# Reading a peptidase interface, one mutation at a time

A histidine sits in a loop of a peptidase from Pontibacillus litoralis, the last of three in a sequence motif typical of zinc proteases. Around it lie a helix, an exposed strand and several more loops. Together they form the target site for an 81-residue minibinder.

Target sequence: MYLALSTILVFSSFQTADAYVREGWKFYSKNMTYKWGNRLDDCSSCTIKTGWINSTSAWKNSNGMNLYYHKNSVNILNSWSEKSSTYYGRMTTTYNKTTKIVTKLKGEINAGNTNITKRNVAKSTAVHEWGHAMGIGHNSGNSIMNSNRNRTKVHNPTTDDKPC

Starting binder: DNGIVIGEDEDLVPLEDVREHIRKIKGQEGFKVYAKILSYDKKTGKYNVDIYIEVIKNGVKVIYIKAVDVTKEELKELLSQ

The predicted pose of the binder on its target:
């Protein structure tokens, strides 16, 4: 432990990160499916479901990625509910350690967040979470992957948001 | 399976969520905390940082990645676990 920490501290102390930082995993294909989780399956037009749907169009328009519904997908898009004004979404990515290929996804948006009732915020959150699934890390630029972005204004990928 | 890794990425979270998560899993197998600084905001005196929290659960490496805005002293606190 201490050797790895010492090495990291020597090289990484307080430097500004690049605008694009990779997570280290990737999709095998430009065609990835999803299905709805139990909290979204029953909602026909809720803001979170619409946000997820709009996010797939945003990525298609940006880089040609095809993210589409299939009832038998292992990849789940869902919501959870935790009262918060600052907790938006999360992406759980399962990947093979050796190949770095994603094998399963669970994307979730917080229905308990008071800001999620705004469509652009829900979309911004969903687009951001797909970025994590594609292996794109957070950055400091004018990008969907900036955790401090204005979520009402930034809700589409930029040219700096390239998947692996 | 030992060939599987699970990454859980979160958008920006409050500092207390990071503190609570570390407190809950500190001491578990494979526990480590490290960070990547993304930017510094001169107006607030805070760093935007990805905090990585690793554990091993049932032979599977799990990495929690939480973005947080912290002062230098708060970052030192988180990394001193």
């Amino acid at each position: 432990m201490y050797l790895a920490l010492s090495t990291i501290l020597v090289f990484s102390s307080f430097q500004t990160a690049d605008a694009y930082v990779r997570e280290g995993w990737k999709f095998y294909s430009k065609n990835m499916t999803y299905k709805w989780g139990n909290r979204l399956d029953d909602c026909s037009s809720c803001t979170i479901k619409t946000g997820w749907i709009n996010s797939t169009s945003a990525w298609k328009n940006s880089n040609g990625m095809n993210l589409y519904y299939h009832k038998n997908s292992v990849n789940i898009l869902n919501s959870w509910s935790e009262k918060s004004s600052t907790y938006y979404g999360r992406m759980t990515t399962t990947y093979n350690k050796t190949t770095k290929i994603v094998t399963k996804l669970k994307g979730e948006i917080n229905a308990g967040n008071t800001n999620i009732t705004k469509r652009n915020v829900a979309k911004s959150t969903a687009v951001h979470e797909w970025g994590h699934a594609m292996g794109i890390g957070h950055n400091s630029g004018n990008s969907i992957m900036n955790s401090n972005r204005n979520r009402t204004k930034v809700h589409n990928p930029t040219t700096d948001d390239k998947p692996c | 399976d030992n060939g599987i890794v699970i990454g859980e990425d979160e958008d920006l979270v409050p500092l207390e969520d990071v503190r609570e998560h570390i407190r809950k899993i500190k001491g578990q197998e494979g526990f480590k905390v490290y960070a990547k600084i993304l930017s510094y905001d001169k107006k607030t005196g805070k760093y935007n940082v990805d905090i990585y929290i690793e554990v091993i659960k049932n032979g599977v490496k799990v990495i929690y990645i939480k973005a947080v805005d912290v002062t230098k002293e708060e970052l030192k606190e988180l990394l001193s676990q």

Nothing here is measured in a lab: every structure and every outcome is a computed prediction.

That histidine is the target's H138. At the start, the binder's first strand pairs with the target's backbone from M91 to K97, and the following loop reaches target Y87, R149 and R151. Each trial mutates the parent, meaning the best binder so far.

## 1. G7E

G7, in the binder's first strand, makes a backbone hydrogen bond with target T93. Does G7E improve predicted binding?

Yes, it goes up, and G7E joins the parent. E7 rests against target R90 and the pose shifts: binder N2 and I4 take over from G3 and V5 in pairing with target K97 and Y95. The gain may owe as much to this new strand alignment as to placing an acid near an arginine.

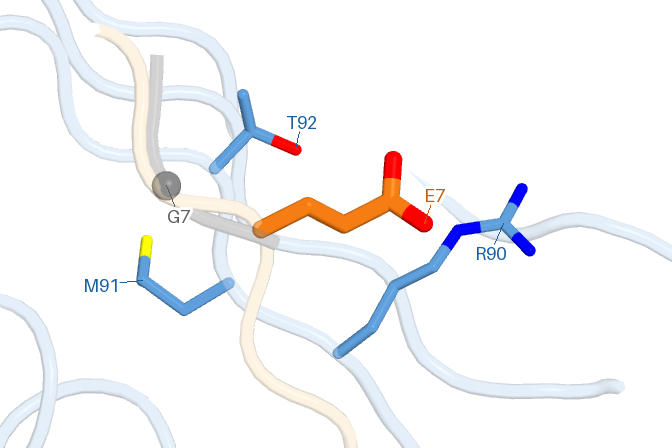
G7E near target R90, M91 and T92, with the old binder laid onto the new pose, the old side chain gray, the new one orange and target residues blue. Each close-up shows one of several predicted models, with close polar atoms joined by dashes; a bond that most other predictions lack is treated as absent in the text.

## 2. I6N

Binder I6 lies against target W25 and Y95 and pairs with the backbone of T93. Would I6N change predicted binding?

No, essentially not, and the parent stays. N6 hydrogen-bonds to target T92, the pose shifts, and pairing with target Y95 and K97 is lost. The contacts don't explain why this costs so little.

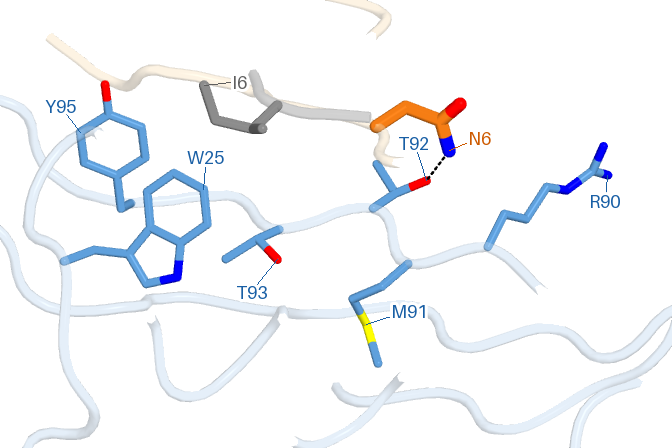
I6N beside target W25, T92, T93 and Y95.

## 3. G3V and E8F

Binder G3 only grazes target Y95. Binder E8 pairs with target M91, hydrogen-bonds to H132 and sits near the like-charged E23. Does predicted binding rise with G3V and E8F?

Yes, it rises, and both are carried forward. V3 meets target T94 and Y95, while F8 keeps the backbone pairing and settles among target E23, W25, H132, G137 and H138. Added packing or relief of repulsion could be responsible, and neither mutation can be credited alone.

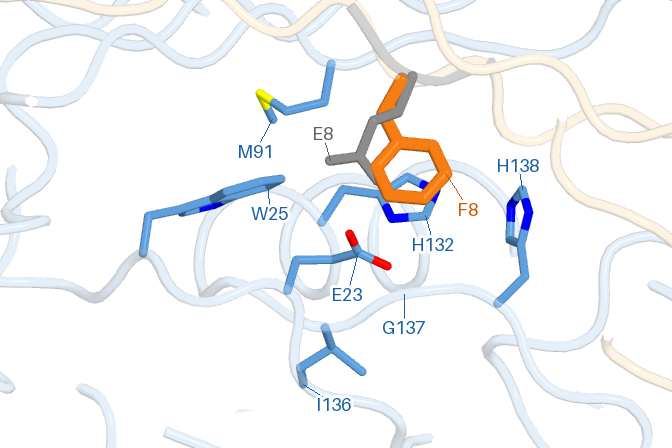
E8F among target E23, W25, M91, H132 and H138.

## 4. A67L

A67, in the binder's fourth strand, just brushes target H138 and S147. Does A67L tighten or loosen the modelled complex?

It loosens it, so alanine stays. L67 presses on H138, while binder L12 loses touch with target N148. The extra bulk may disturb how the binder's loop sits.

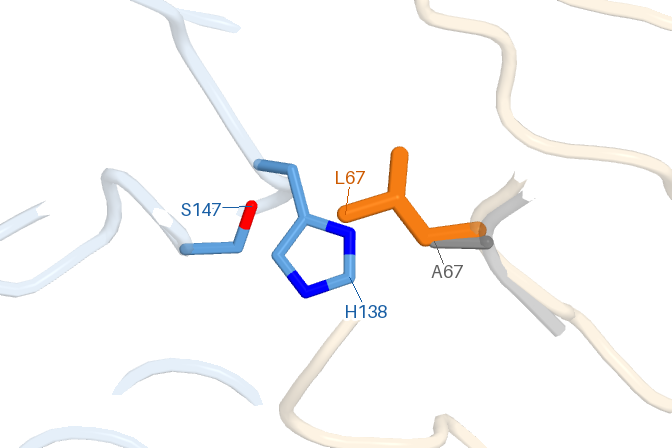
A67L next to target H138 and S147.

## 5. N2I and E7D

Binder N2 pairs with target K97, and binder E7 leans on target R90. Do N2I and E7D improve predicted binding?

No, it gets worse, and both are dropped. In a shifted pose, I2 touches target T94, while D7 forms a salt bridge with target R22 and bonds to M91 and H132. The strand appears to have slipped, which may outweigh these attractive new contacts.

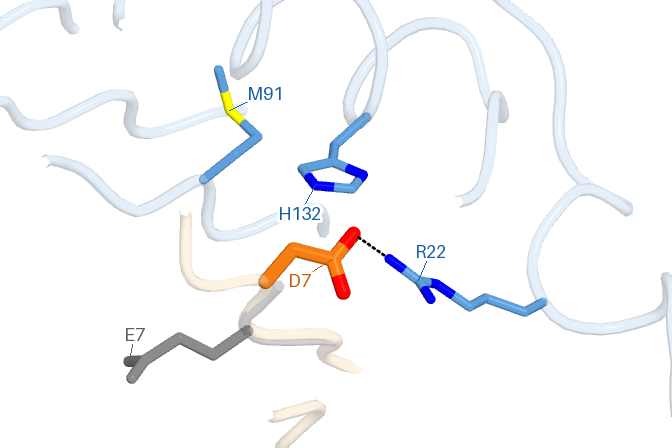
E7D with target R22, M91 and H132, the old binder laid onto the new pose.

## 6. I37F

I37, in the binder's second strand, touches target L5 and I8. Would I37F make a difference to predicted binding?

No, hardly any, so the parent is retained. F37 finds no lasting contact with the target, suggesting that the old contacts contribute little.

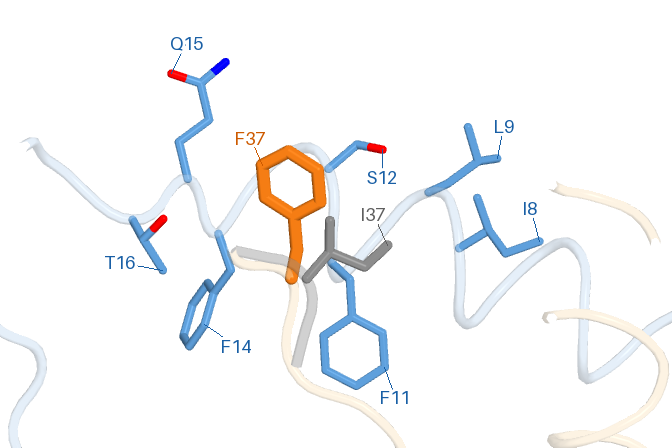
I37F with target I8, L9, F11 and F14.

## 7. I6L and D9E

Binder I6 contacts target W25, T93 and Y95, and the backbone of binder D9 bonds to target H138. Does predicted binding rise after I6L and D9E?

No, it falls sharply, and neither is kept. L6 moves to target T92 and T94, E9 pairs with target M91, and binder E7 leaves target R90. Even conservative mutations can apparently pull a strand out of alignment, though their separate effects are unknown.

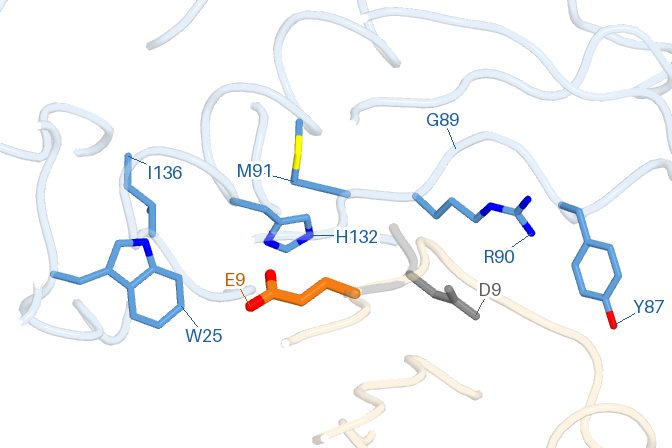
D9E near target R90, M91 and H132.

## 8. D11N

D11, in the binder's loop, touches target Y87 and Y88 and hydrogen-bonds to the latter's backbone. In the model, does D11N tighten or loosen the complex?

It tightens it, and N11 enters the parent. It keeps those contacts and also bonds to the backbone of target T86, while binder E10 is no longer close in charge to target E129. A plausible reason is that asparagine's amide can donate hydrogen bonds to backbone carbonyls, which charged aspartate cannot.

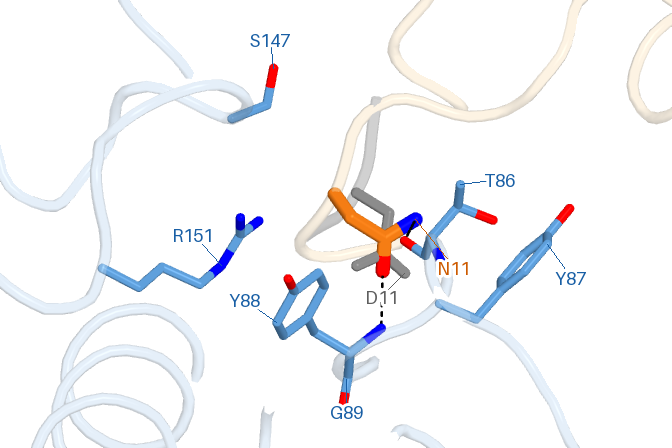
D11N beside target T86, Y87 and Y88.

## 9. N11L

Binder N11 now nestles against target T86, Y87 and Y88, bonding to that loop's backbone. Is N11L expected to bind better?

No, predicted binding is far worse, and asparagine stays. L11 still touches T86 and Y88, but the hydrogen bonds are gone. Leucine is similar in size, so the missing polar group is the likely cause.

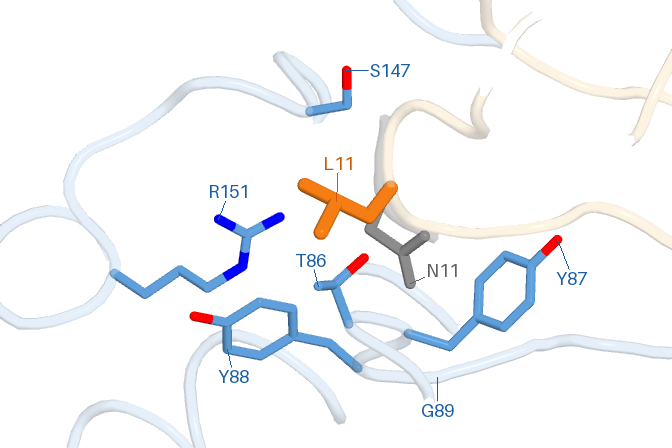
N11L against target T86, Y87 and Y88.

## 10. L38V

L38, in the binder's second strand, rests on target H138. Would L38V alter computed binding?

No, it is about the same, and the parent stands. V38 still reaches H138 and adds target N139, so a smaller hydrophobic side chain seems sufficient.

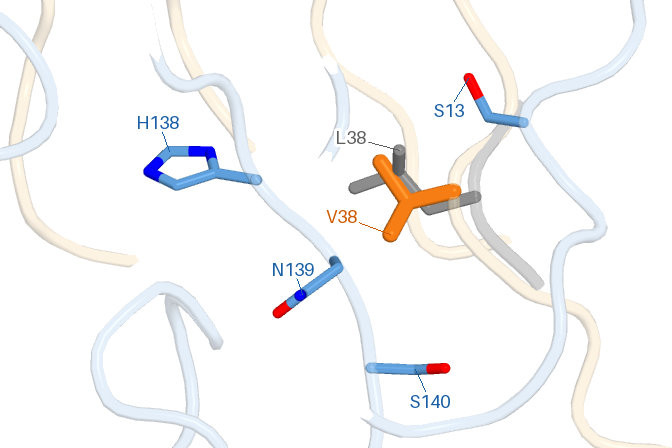
L38V near target H138, N139 and S140.

## 11. E7R and F8W

Binder E7 touches target R90, while binder F8 lies among target E23, W25, H132 and H138. Does predicted binding rise with E7R and F8W?

No, it falls, and both are discarded. R7 forms a salt bridge with target E23 and takes over the pairing with M91, while W8 moves to target Y87 and R90. Charge reversal, the larger ring or both may favor this different alignment.

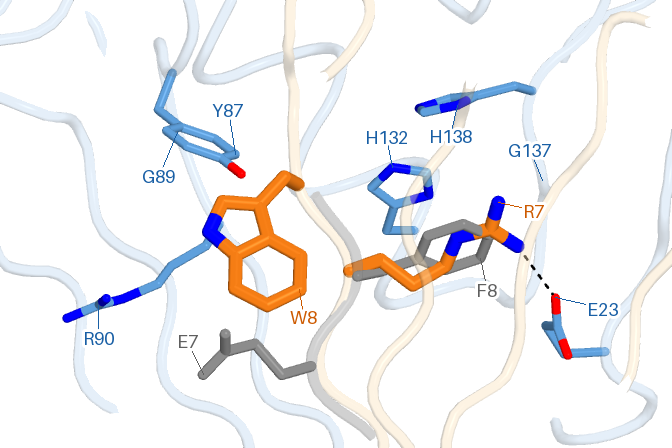
E7R and F8W with target E23, Y87, R90 and H132, the old binder laid onto the new pose.

## 12. N11I

Binder N11 hydrogen-bonds to the backbone of target T86 and Y88. Does N11I tighten or loosen the modelled complex?

It loosens it greatly and is not kept. I11 touches target T86, Y87 and Y88 without bonding to them, and the charge of binder E10 again approaches target E129. As with leucine, packing seems a poor substitute for the amide.

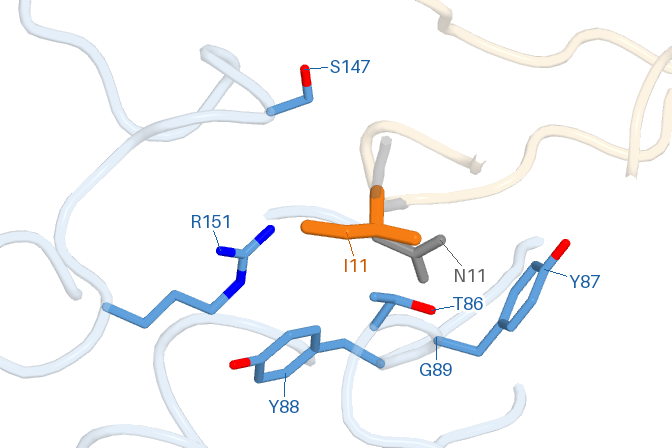
N11I alongside target T86, Y87 and Y88.

## 13. F8S

Binder F8 contacts target E23, W25, H132, G137 and H138 and pairs with M91. Does F8S improve predicted binding?

No, it stays about the same, and F8 remains. The pose shifts, and S8 keeps only the M91 pairing and contact with H132. The ring therefore looks dispensable, so the gain in trial 3 may have come from removing glutamate or adding V3.

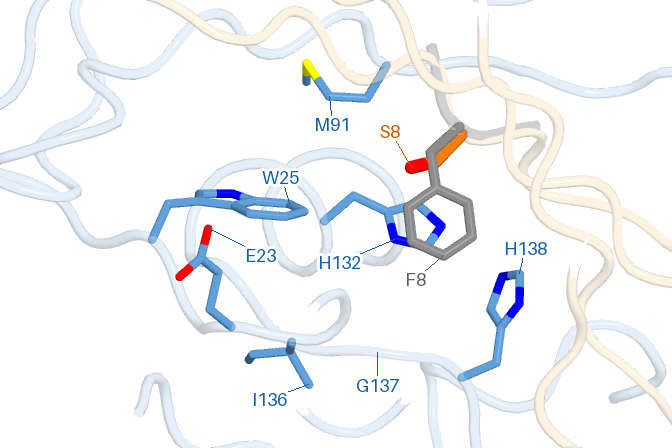
F8S among target E23, W25, M91 and H132.

## 14. D17L

D17, in the binder's first helix, hydrogen-bonds to target Y87. Would D17L change predicted binding?

Yes, it weakens, so aspartate stays. L17 touches Y87 without the hydrogen bond, and binder L12 and V13 lose their contacts with target N148 and Y87, respectively. The polar link may help position the loop before the helix.

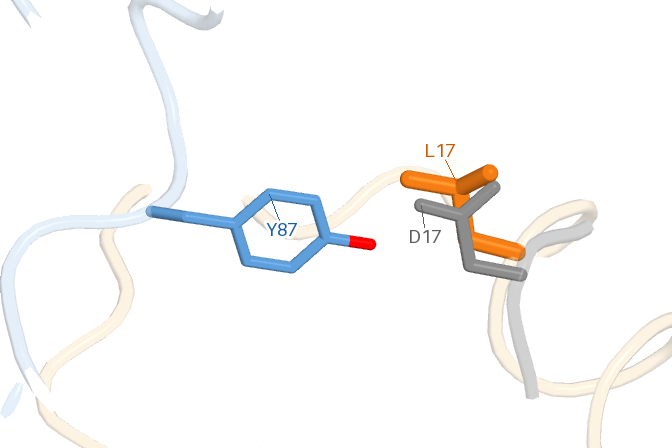
D17L beside target Y87.

## 15. E10M

E10, in the binder's loop, pairs with target G89, lies against T125, H128 and E129, and forms salt bridges with R149 and R151. Does predicted binding rise after E10M?

No, it drops steeply, and glutamate is retained. M10 keeps much of the packing and the G89 pairing, but the salt bridges vanish and the pose shifts. Charge is probably what this position needs.

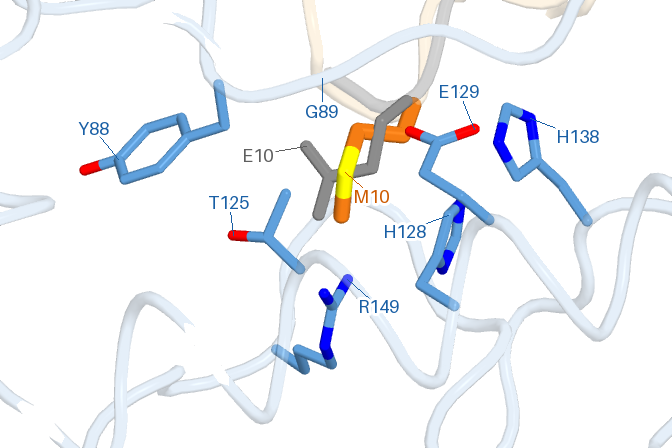
E10M among target G89, T125, H128, E129 and R149.

## 16. F8E and E10M

Binder F8 pairs with target M91 beside H132, and binder E10 engages target R149 and R151. Together, do F8E and E10M tighten or loosen the modelled complex?

They loosen it greatly, and the parent stands. The pose shifts, leaving E8 on target Y87 and M10 on target T86 and Y87. E10M alone already causes a large loss, so the part played by F8E is unclear.

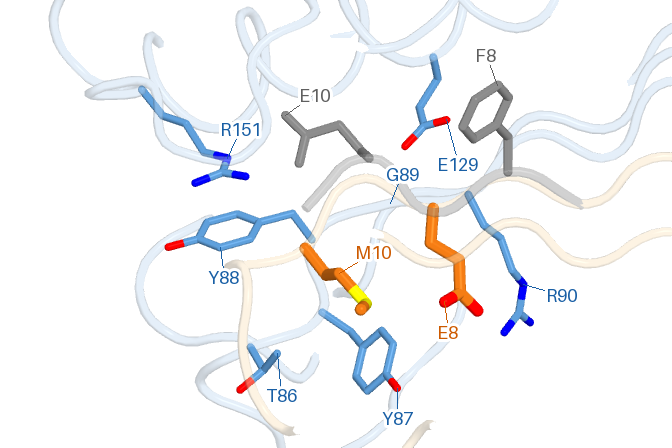
F8E and E10M with target T86, Y87 and R151, the old binder laid onto the new pose.

## 17. D50L

D50, in the binder's third strand, hydrogen-bonds to target H138 but sits near the like-charged target E23. Does D50L improve predicted binding?

No, it gets worse, and D50 stays. L50 still touches H138, in a shifted pose and without the hydrogen bond. That bond may be worth more than relieving the repulsion.

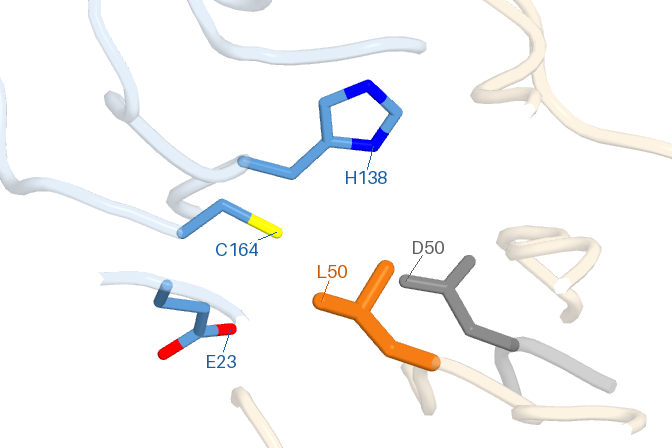
D50L near target E23 and H138.

## 18. V3L

Binder V3 lies against target T94 and Y95. Would V3L bind any differently in the model?

No, essentially not, so valine stays. L3 touches only T94, while binder N2 gains a hydrogen bond to target N96. These small changes may offset each other.

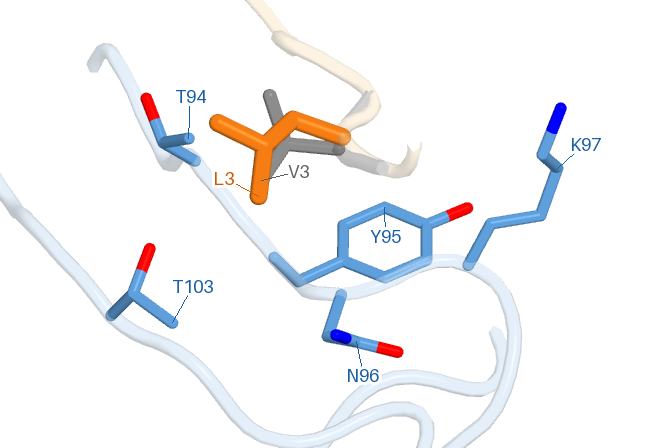
V3L beside target T94, Y95 and N96.

## What this target wants

The best design carries G3V, G7E, E8F and D11N. It is predicted to bind far better than the starting binder, and its interface is modelled with confidence.

Final binder: DNVIVIEFDENLVPLEDVREHIRKIKGQEGFKVYAKILSYDKKTGKYNVDIYIEVIKNGVKVIYIKAVDVTKEELKELLSQ

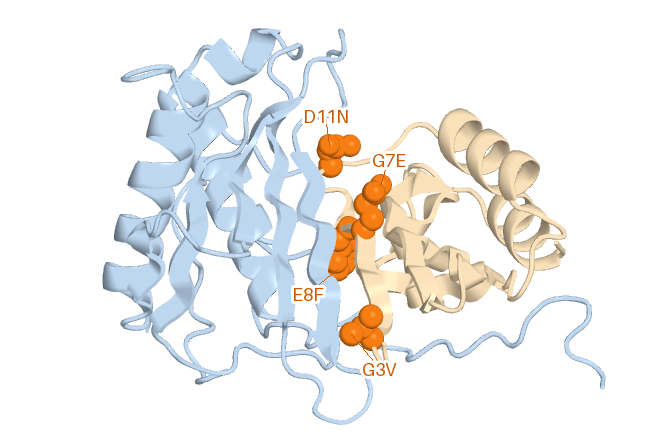
The final complex, with the target pale blue, the binder pale orange and side chains that differ from the start as orange spheres.

The predictions favor a binder strand paired along the target's exposed edge, with binder positions 2, 4, 6, 8 and 10 opposite target K97, Y95, T93, M91 and G89. Glutamate at binder position 7, beside target R90, accompanies that alignment.

The clearest side-chain preferences are polar. Binder position 10 favors glutamate for target R149 and R151, and position 11 favors asparagine for the backbone of target T86 and Y88. Aspartates at binder positions 17 and 50 supply hydrogen bonds to target Y87 and H138.

The binder's packing positions are more forgiving: valine or leucine serves at 3 and 38, isoleucine or asparagine at 6, and phenylalanine or serine at 8. The predictions argue against replacing the polar anchors with hydrophobic residues, enlarging position 67 to leucine, or combining strand mutations that slide the pairing out of register.